Substitutions in a nanobody against a KTSC domain protein

The target was a KTSC domain-containing protein from Salisediminibacterium, possibly just one domain of it.

Target sequence: MEQTTIRDGYFDHLKFDDSNKQLHVRFSSGKYFLHYEVNKFDYIGLLSSSQMRRYYEDTILKKYPPEDMKN

Starting nanobody, numbered sequentially rather than by an antibody scheme: QVQLQESGGGLVQAGGSLRLSCAASGRTLIDFNMGWFRKAPGKEREFVAAIIRGSDITYYADSVKGRFAFSRDNAKNTVYLQMNSLKPEDTAVYYCVAQDPDGSSGGSLKPKYYWGQGTQVTVSS

Computed backbone of the complex, before any changes:
Amino acid sequence: MEQTTIRDGYFDHLKFDDSNKQLHVRFSSGKYFLHYEVNKFDYIGLLSSSQMRRYYEDTILKKYPPEDMKN
Amino acid sequence: QVQLQESGGGLVQAGGSLRLSCAASGRTLIDFNMGWFRKAPGKEREFVAAIIRGSDITYYADSVKGRFAFSRDNAKNTVYLQMNSLKPEDTAVYYCVAQDPDGSSGGSLKPKYYWGQGTQVTVSS
Repeated sequence: MEQTTIRDGYFDHLKFDDSNKQLHVRFSSGKYFLHYEVNKFDYIGLLSSSQMRRYYEDTILKKYPPEDMKN
Repeated sequence: QVQLQESGGGLVQAGGSLRLSCAASGRTLIDFNMGWFRKAPGKEREFVAAIIRGSDITYYADSVKGRFAFSRDNAKNTVYLQMNSLKPEDTAVYYCVAQDPDGSSGGSLKPKYYWGQGTQVTVSS
């Protein structure tokens, strides 16, 4: 499982589970979303985007509806 | 607009090696994340490897880690996938892909993908 710490005021950190194709998103608010069936290349796009929040909201959230983990 | 042309596929015995090439025209590859995907009959297309734009940072599917090596030659506007210790289960059509993560659609940020036509890799036992 890959993990990236962001701490940009919106994201806290991201974890990508390669084996299960799952993206874990922890937000600075403490909110936690789990996305299923995430294409690895879309995740790579997120990591390399010049505007990560906008990319996430426009691509990941729309393409891969999350489960709100309510932690 | 970028056009991608794969080459280097073919028939090889198990345990052998192949080097795939993906030459780009129209735009420089430095602006793109580059990837390889593969599609075997009866299976979903799967991620194989990626190299991050503006760097040499690479990612691999677990099934190919330690056997495949992805590299980029910016001077030739070409990326390579060195495939070693090939197994029959590596048999597939391999596709090169270029991703512009900052592409847009209707005022939103959506990645733009450019795909090659594919090259067949067949690994015999």

Every structure here was predicted, and every outcome was inferred from those predictions rather than measured.

Round 1 tried Pro101Tyr in the binder's CDR3, and the modelled interface deteriorated. The proline had rested against Gly45 and Ser48 on a target helix. With tyrosine the complex could not be placed reliably, so there were no new contacts to read. Proline restricts a loop's backbone, and this version of the loop may have depended on that.

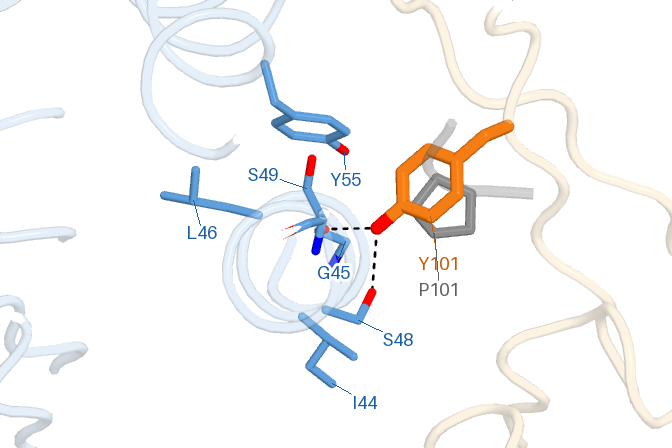
Pro101Tyr near target Gly45, Ser48 and Ser49, with the old side chain gray, the new one orange and target residues blue. Here and below, any dashes link polar atoms that lie close in one sampled model; the discussion ignores those that don't recur across predictions.

Round 2, Val97Glu + Leu109Val, left the modelled interface about the same. Both positions are in CDR3. Glu97 lay against target Phe41 as the valine had. Val109 kept the leucine's packing on target Gln51 and Arg54, added Tyr55, and preserved the backbone hydrogen bonds to Asp58 and Thr59. Such bonds need no particular side chain, which may explain the tolerance. The parent sequence, meaning the best design so far, stayed as it was.

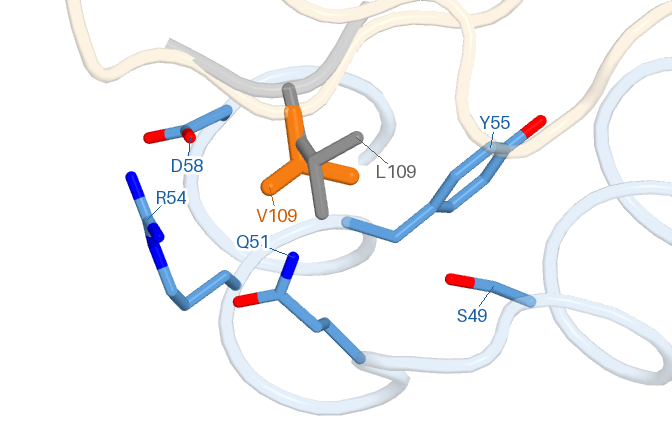
Leu109Val beside target Gln51, Arg54, Tyr55 and Asp58.

With Ser108Asn in round 3, the modelled interface again held level. The CDR3 serine had touched target Asp58, whereas asparagine found no lasting partner, and binder Leu109 lost its backbone bond to Asp58. Binder Tyr59 gained a hydrogen bond to target Glu2, and Pro101 reached target Ser49, perhaps offsetting those losses. The substitution was not kept.

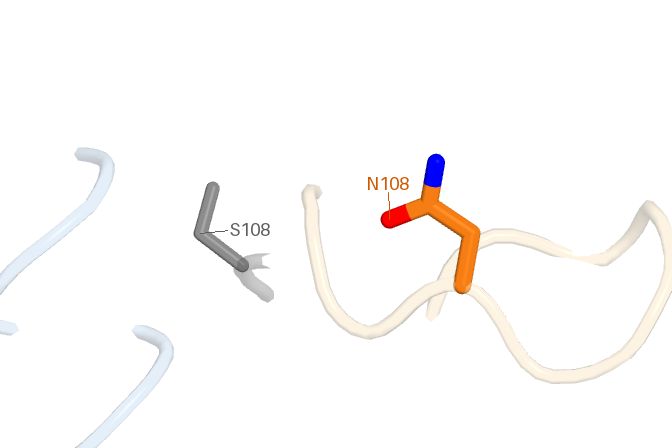
Ser108Asn, with the old binder laid onto the new pose and no target residue close enough to draw.

Round 4 combined Asn33Trp + Ile52His + Leu109Glu, and the modelled interface deteriorated sharply. Asn33 in CDR1 had packed on target Phe41 and Ile44 and hydrogen bonded to Ser48, while Ile52 in CDR2 also covered Ile44. No dependable binding arrangement emerged for the variant. Tryptophan could have crowded that patch, and glutamate could have been repelled by target Asp58, but the effects cannot be separated.

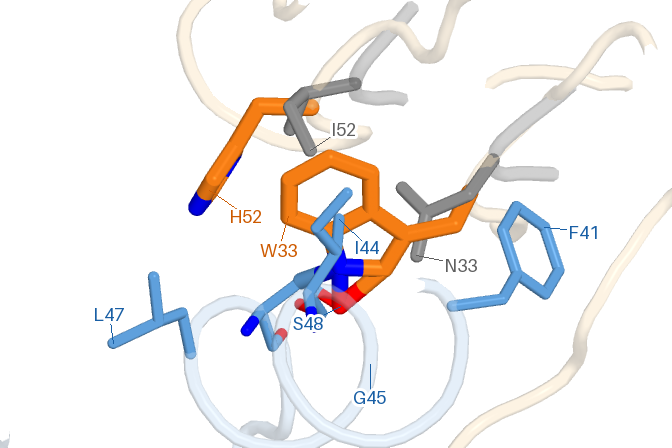
Asn33Trp and Ile52His near target Phe41, Ile44 and Ser48.

In round 5, Gln99Leu + Asp102Gln + Ser108His + Leu109Thr made the modelled interface deteriorate. Among these CDR3 residues, Gln99 had hydrogen bonded to the backbone of target Phe41 and packed on that residue, and Asp102 had bonded to target Ser50. Leucine cannot make a side-chain hydrogen bond, and glutamine changes the aspartate's reach and charge. Either might have mattered, but the variant's position was too uncertain to tell.

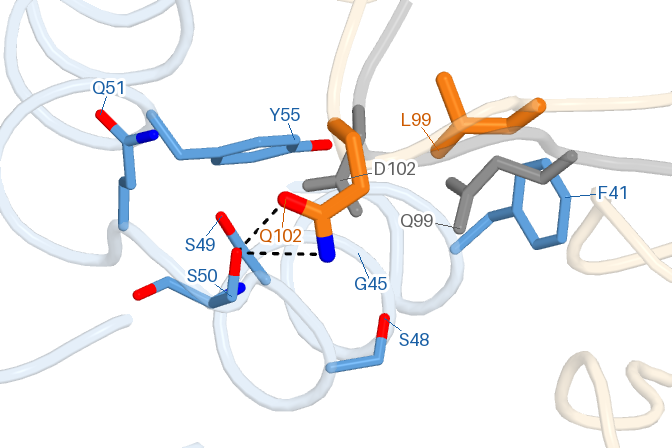
Gln99Leu and Asp102Gln near target Phe41, Ser49 and Ser50.

Round 6 tried Ser104Tyr, and the modelled interface improved. This CDR3 serine had made no consistent contact. Tyrosine reached the target, packing on Arg54 and hydrogen bonding to both Arg54 and Gln51, while binder Tyr59 gained a bond to target Glu2. An aromatic ring with a polar tip suits an arginine, and the extra reach probably put an idle position to work. This became the parent sequence.

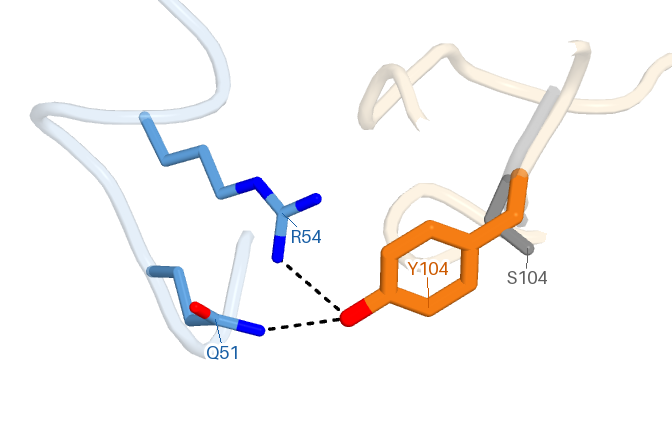
Ser104Tyr beside target Gln51 and Arg54.

Round 7 brought Gln99Leu + Pro101Trp + Asp102Phe + Ser108Ala, under which the modelled interface deteriorated badly. In the parent sequence, Gln99 bonded to the target's Phe41 backbone, Pro101 sat on Gly45, Asp102 bonded to Ser49 and Ser50, and Ser108 touched Asp58. The variant gave no trustworthy complex. Replacing hydrogen-bonding groups with hydrophobic bulk beside the target's serines is a plausible cause, though no single substitution was isolated.

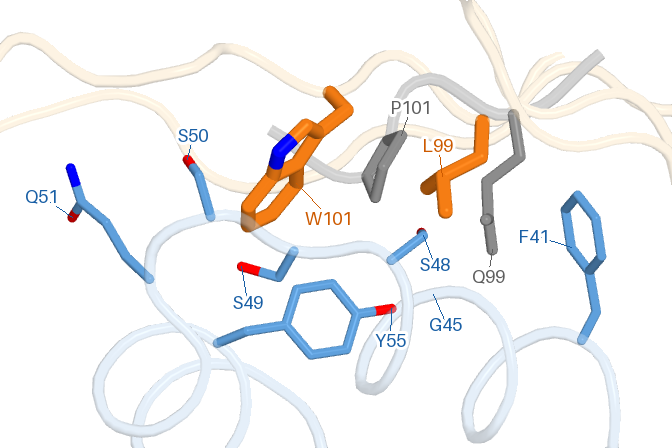
Pro101Trp and Gln99Leu near target Phe41, Gly45 and Ser48.

After Ser108Tyr + Leu109Ile in round 8, the modelled interface improved. Tyr108 kept the serine's contact with target Asp58 and extended to Lys62, packing on it and forming a hydrogen bond. Ile109 retained both backbone bonds and the packing on target Arg54 and Tyr55, but gave up side-chain contact with Gln51 and Asp58. Binder Tyr104 also lost its hold on target Gln51 and Arg54. The reach to Lys62 looks the likelier benefit, although the pair was tested together. Both were carried forward.

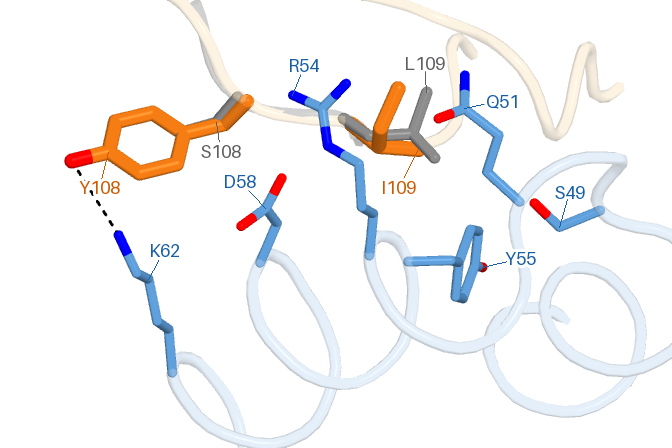
Leu109Ile and Ser108Tyr beside target Arg54, Tyr55, Asp58 and Lys62.

Round 9 was Asn33Tyr + Ile52Tyr + Tyr59Val + Asp102Leu, and the modelled interface deteriorated severely. The original residues at 33, 52 and 59 all touched target Ile44, with Tyr59 of CDR2 also spanning Glu2 and Lys40. The variant had no credible placement. It enlarged two residues around Ile44, shortened the third and removed the side chain that bonded to target Ser50, any of which could have been costly.

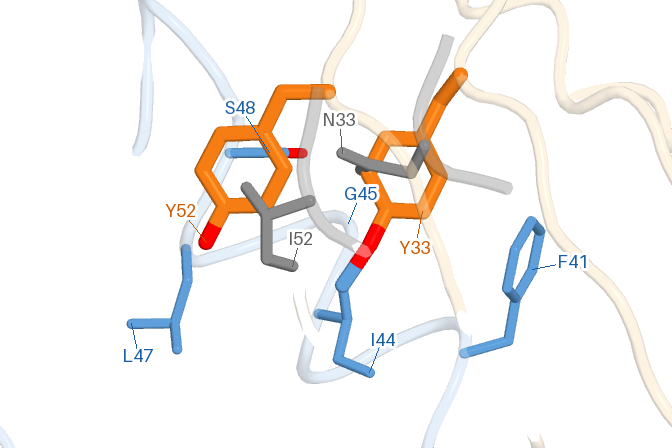
Asn33Tyr and Ile52Tyr near target Phe41, Ile44 and Ser48.

With Ala50Val + Arg53Tyr + Tyr104Phe + Ile109Leu in round 10, the modelled interface deteriorated. In CDR2, Val50 added target Ile44 to the alanine's contact with Phe41, but binder framework residue Phe47 lost Ile44. Tyr53 dropped the arginine's bond to the target's Ser48 backbone and made no regular contact. Phe104 packed on target Arg54, which the tyrosine had only grazed, and Leu109 regained Asp58. With gains as well as losses, the contacts did not explain the decline.

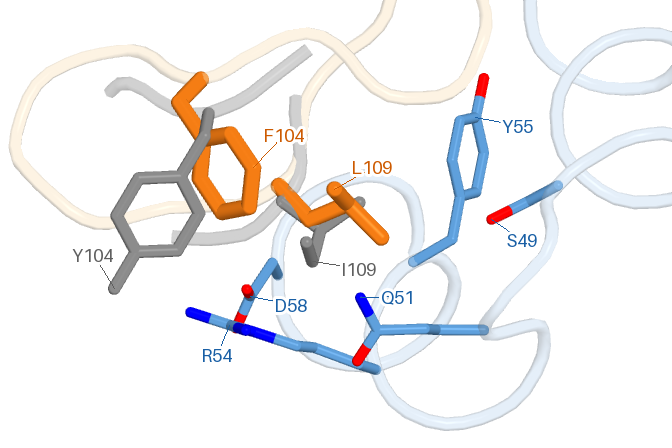
Ile109Leu and Tyr104Phe beside target Gln51, Arg54 and Asp58.

Round 11 retried Pro101Tyr on the current parent sequence, and the modelled interface deteriorated markedly. The ring kept the proline's contacts with target Gly45 and Ser48 and added Ser49, and binder Tyr104 recovered its bond to target Gln51. However, binder Arg53 lost its bond to the Ser48 backbone. The two large side chains may have competed for that end of the target helix.

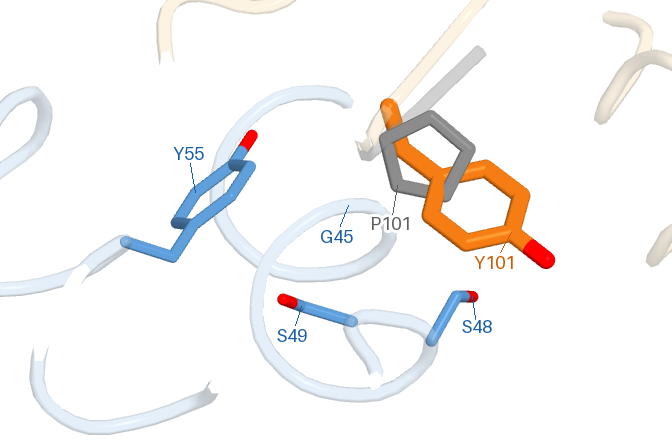
Pro101Tyr beside target Gly45, Ser48 and Ser49.

Gly54Arg + Ile109Leu, in round 12, made little difference to the modelled interface. The binder's position 54, in CDR2, had no stable contact as either glycine or arginine. Leucine restored packing on target Gln51 and Asp58, and binder Pro101 and Asp102 both reached target Ser49. These extra contacts brought no clear advantage, and the pair was set aside.

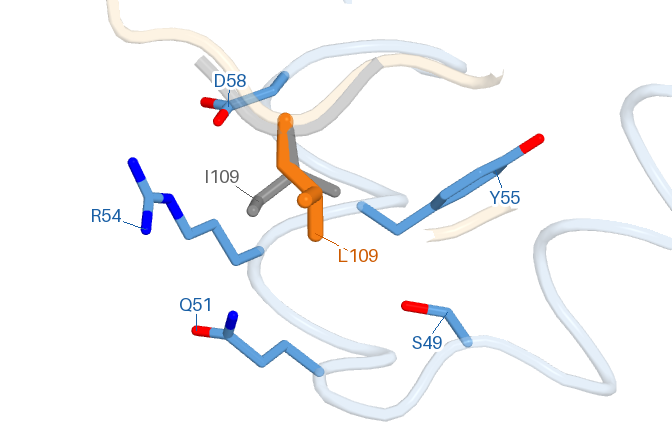
Ile109Leu beside target Gln51, Arg54, Tyr55 and Asp58.

Round 13 tested Asp102Gly + Tyr113Ile, and the modelled interface deteriorated steeply. Asp102 had hydrogen bonded to target Ser50, including its backbone. Tyr113, late in CDR3, had packed on target Phe41 and bonded to Asp42. The prediction no longer settled on a convincing complex. Neither replacement has a side chain able to hydrogen bond, so two separate anchors were probably weakened at once.

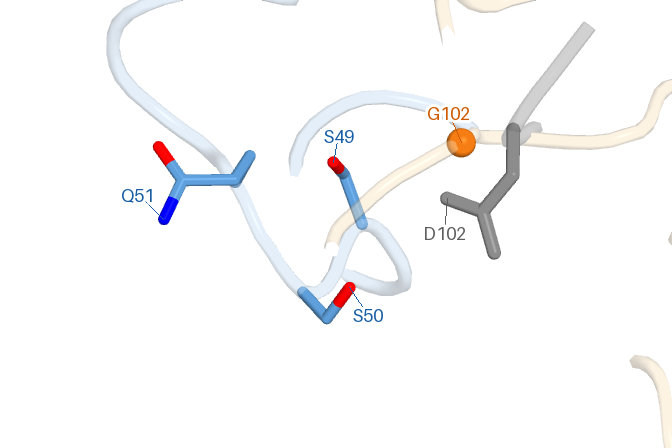
Asp102Gly near target Ser49, Ser50 and Gln51.

In round 14, Arg53Thr + Gly54Arg + Pro101Tyr + Ile109Leu improved the modelled interface. Tyr101 covered target Gly45, Ser48 and Ser49, and Leu109 packed on Gln51, Arg54, Tyr55 and Asp58. Binder Asp102 gained a bond to target Ser49 and Tyr104 one to Gln51, while Ile52 slipped off target Ile44. Binder Thr53 and Arg54 made no persistent contacts, so the old bond from position 53 to Ser48 was dispensable here.

Pro101Tyr alone had failed twice, and Gly54Arg + Ile109Leu had been neutral. One reading is that shortening residue 53 made room for the tyrosine, but Arg53Thr was never tested alone. All four entered the parent sequence.

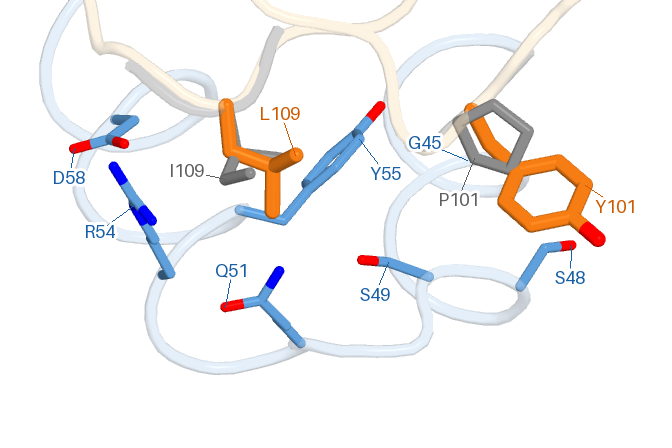
Ile109Leu and Pro101Tyr beside target Gly45, Ser48, Ser49, Arg54 and Tyr55.

The modelled interface was essentially unchanged by Phe32Tyr + Met34Ile in round 15. Both lie in CDR1, where position 32 stayed clear of the target and position 34 only brushed target Phe41, before and after. Binder Ile52 regained target Ile44. Conservative substitutions with so little contact would be expected to matter little, and they were not adopted.

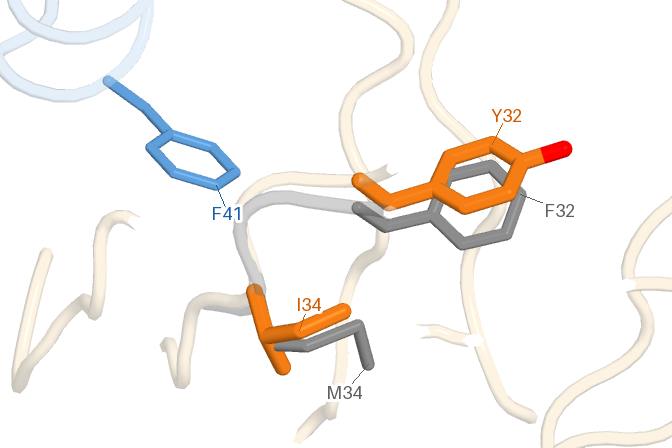
Met34Ile and Phe32Tyr with target Phe41.

Round 16 introduced Tyr101Glu + Tyr108His, and the modelled interface deteriorated greatly. Glu101 still touched target Ser48 and Ser49 but uncovered Gly45. His108 kept target Asp58 and hydrogen bonded to Lys62, but no longer packed on the lysine. A glycine leaves a flat patch on a helix that suits a ring better than a carboxylate, so lost packing at either site could account for the result.

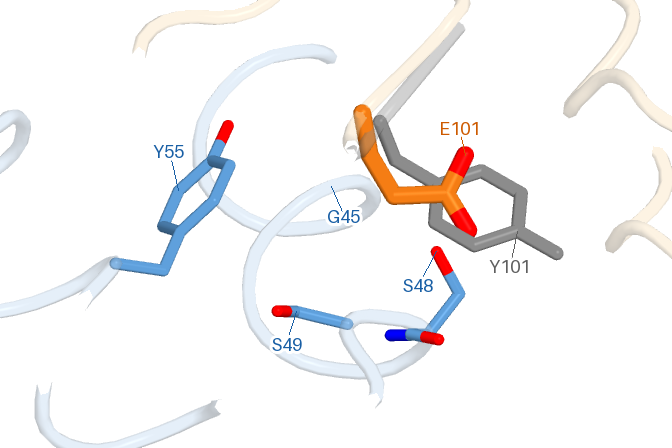
Tyr101Glu beside target Gly45, Ser48 and Ser49.

Under Tyr104Met + Tyr108Phe + Leu109Arg in round 17, the modelled interface deteriorated by a wide margin. Met104 lost the tyrosine's contacts with target Gln51 and Arg54. Arg109 lost all the leucine's contacts, including the backbone bonds, while Phe108 left target Lys62 and moved onto Arg54 and Tyr55, still touching Asp58. The loop appeared to have rearranged, possibly because a positive charge fitted poorly in a hydrophobic seat beside the target's Arg54.

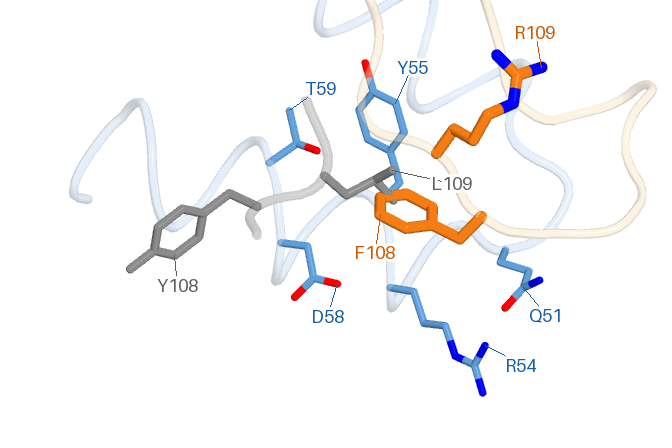
Tyr108Phe and Leu109Arg near target Arg54, Tyr55 and Asp58, with the old binder laid onto the new pose.

Round 18 tried Met34Ile alone, and the modelled interface stayed much as it was. Isoleucine, like methionine, only skimmed target Phe41. Binder Ile52 recovered target Ile44 while framework Phe37 lost target Asn39, apparently an even trade. The parent sequence was retained.

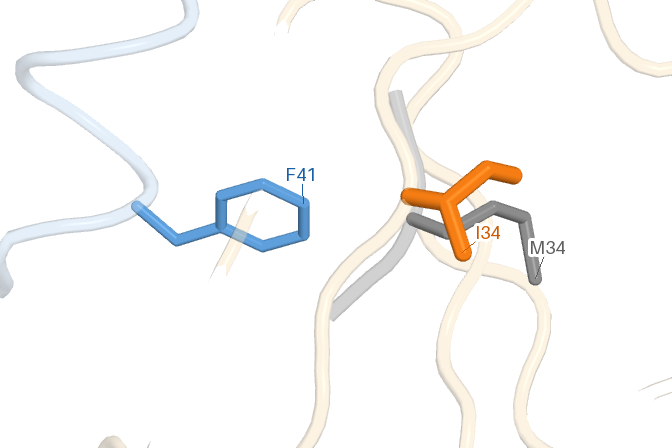
Met34Ile with target Phe41.

With Phe32Tyr + Met34Ile + Gly103Ser in round 19, the modelled interface improved, and all three were kept. Tyr32 and Ser103 had no steady partner, and Ile34 remained marginal to target Phe41. Binder Ile52 regained target Ile44, but that had also happened in neutral rounds. The only difference from round 15 was Gly103Ser in CDR3, which points to the serine, at least in this background. The contacts did not show why, though replacing glycine may have steadied the loop between Asp102 and Tyr104.

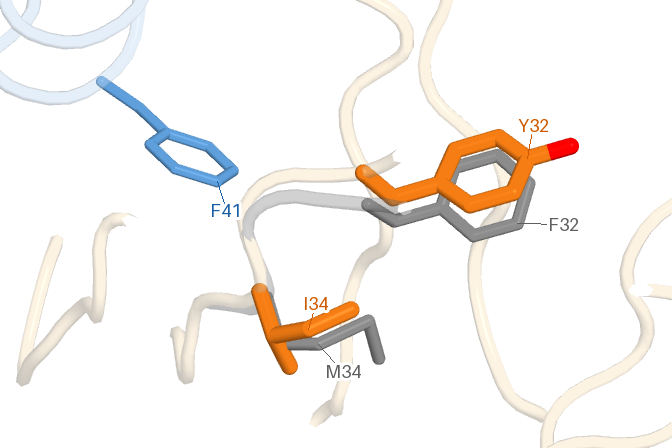
Met34Ile and Phe32Tyr with target Phe41.

The round 19 design was the best overall, with a confidently predicted interface much improved over the start. It carried Phe32Tyr + Met34Ile + Arg53Thr + Gly54Arg + Pro101Tyr + Gly103Ser + Ser104Tyr + Ser108Tyr, with position 109 back at leucine.

Final sequence: QVQLQESGGGLVQAGGSLRLSCAASGRTLIDYNIGWFRKAPGKEREFVAAIITRSDITYYADSVKGRFAFSRDNAKNTVYLQMNSLKPEDTAVYYCVAQDYDSYSGGYLKPKYYWGQGTQVTVSS

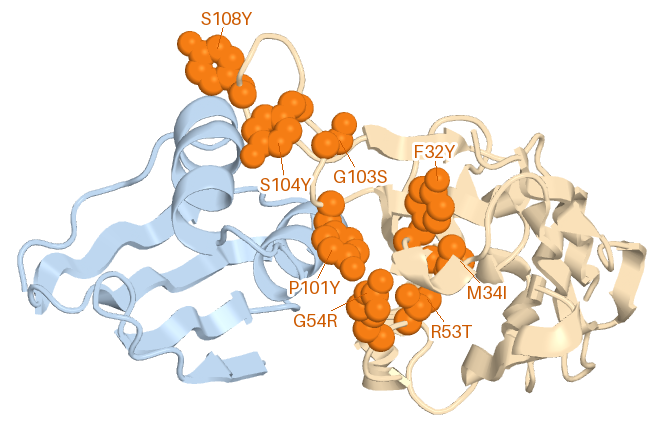
The whole final complex, with the target pale blue, the binder pale orange and side chains that differ from the start as orange spheres.

The predictions favored a binder that covered two target helices. On the first, target Phe41 and Ile44 were enclosed by the binder's aromatic Phe37, Phe47, Tyr59 and Tyr113 and its smaller Asn33, Ala50, Ile52 and Val97. Hydrogen bonds framed that patch, from binder Asn33 to target Ser48, Gln99 to the Phe41 backbone and Tyr113 to Asp42. In the loop between the helices, target Ser49 and Ser50 were held by binder Asp102. Every variant replacing that aspartate fared worse, though always with other substitutions present.

Along the second helix, the predictions favored tyrosines at binder positions 104 and 108, reaching target Arg54 and Lys62 respectively. Position 109 suited an aliphatic residue against target Arg54 and Tyr55, with its backbone bonded to Asp58 and Thr59. Back on the first helix, tyrosine at 101 was favored over Gly45 only alongside the other round 14 substitutions. The predictions argued against charge at 101 or 109, bulky aromatics at 33 and 52, and removing the polar groups at 99, 102 and 113, although each of those warnings rests on combined substitutions.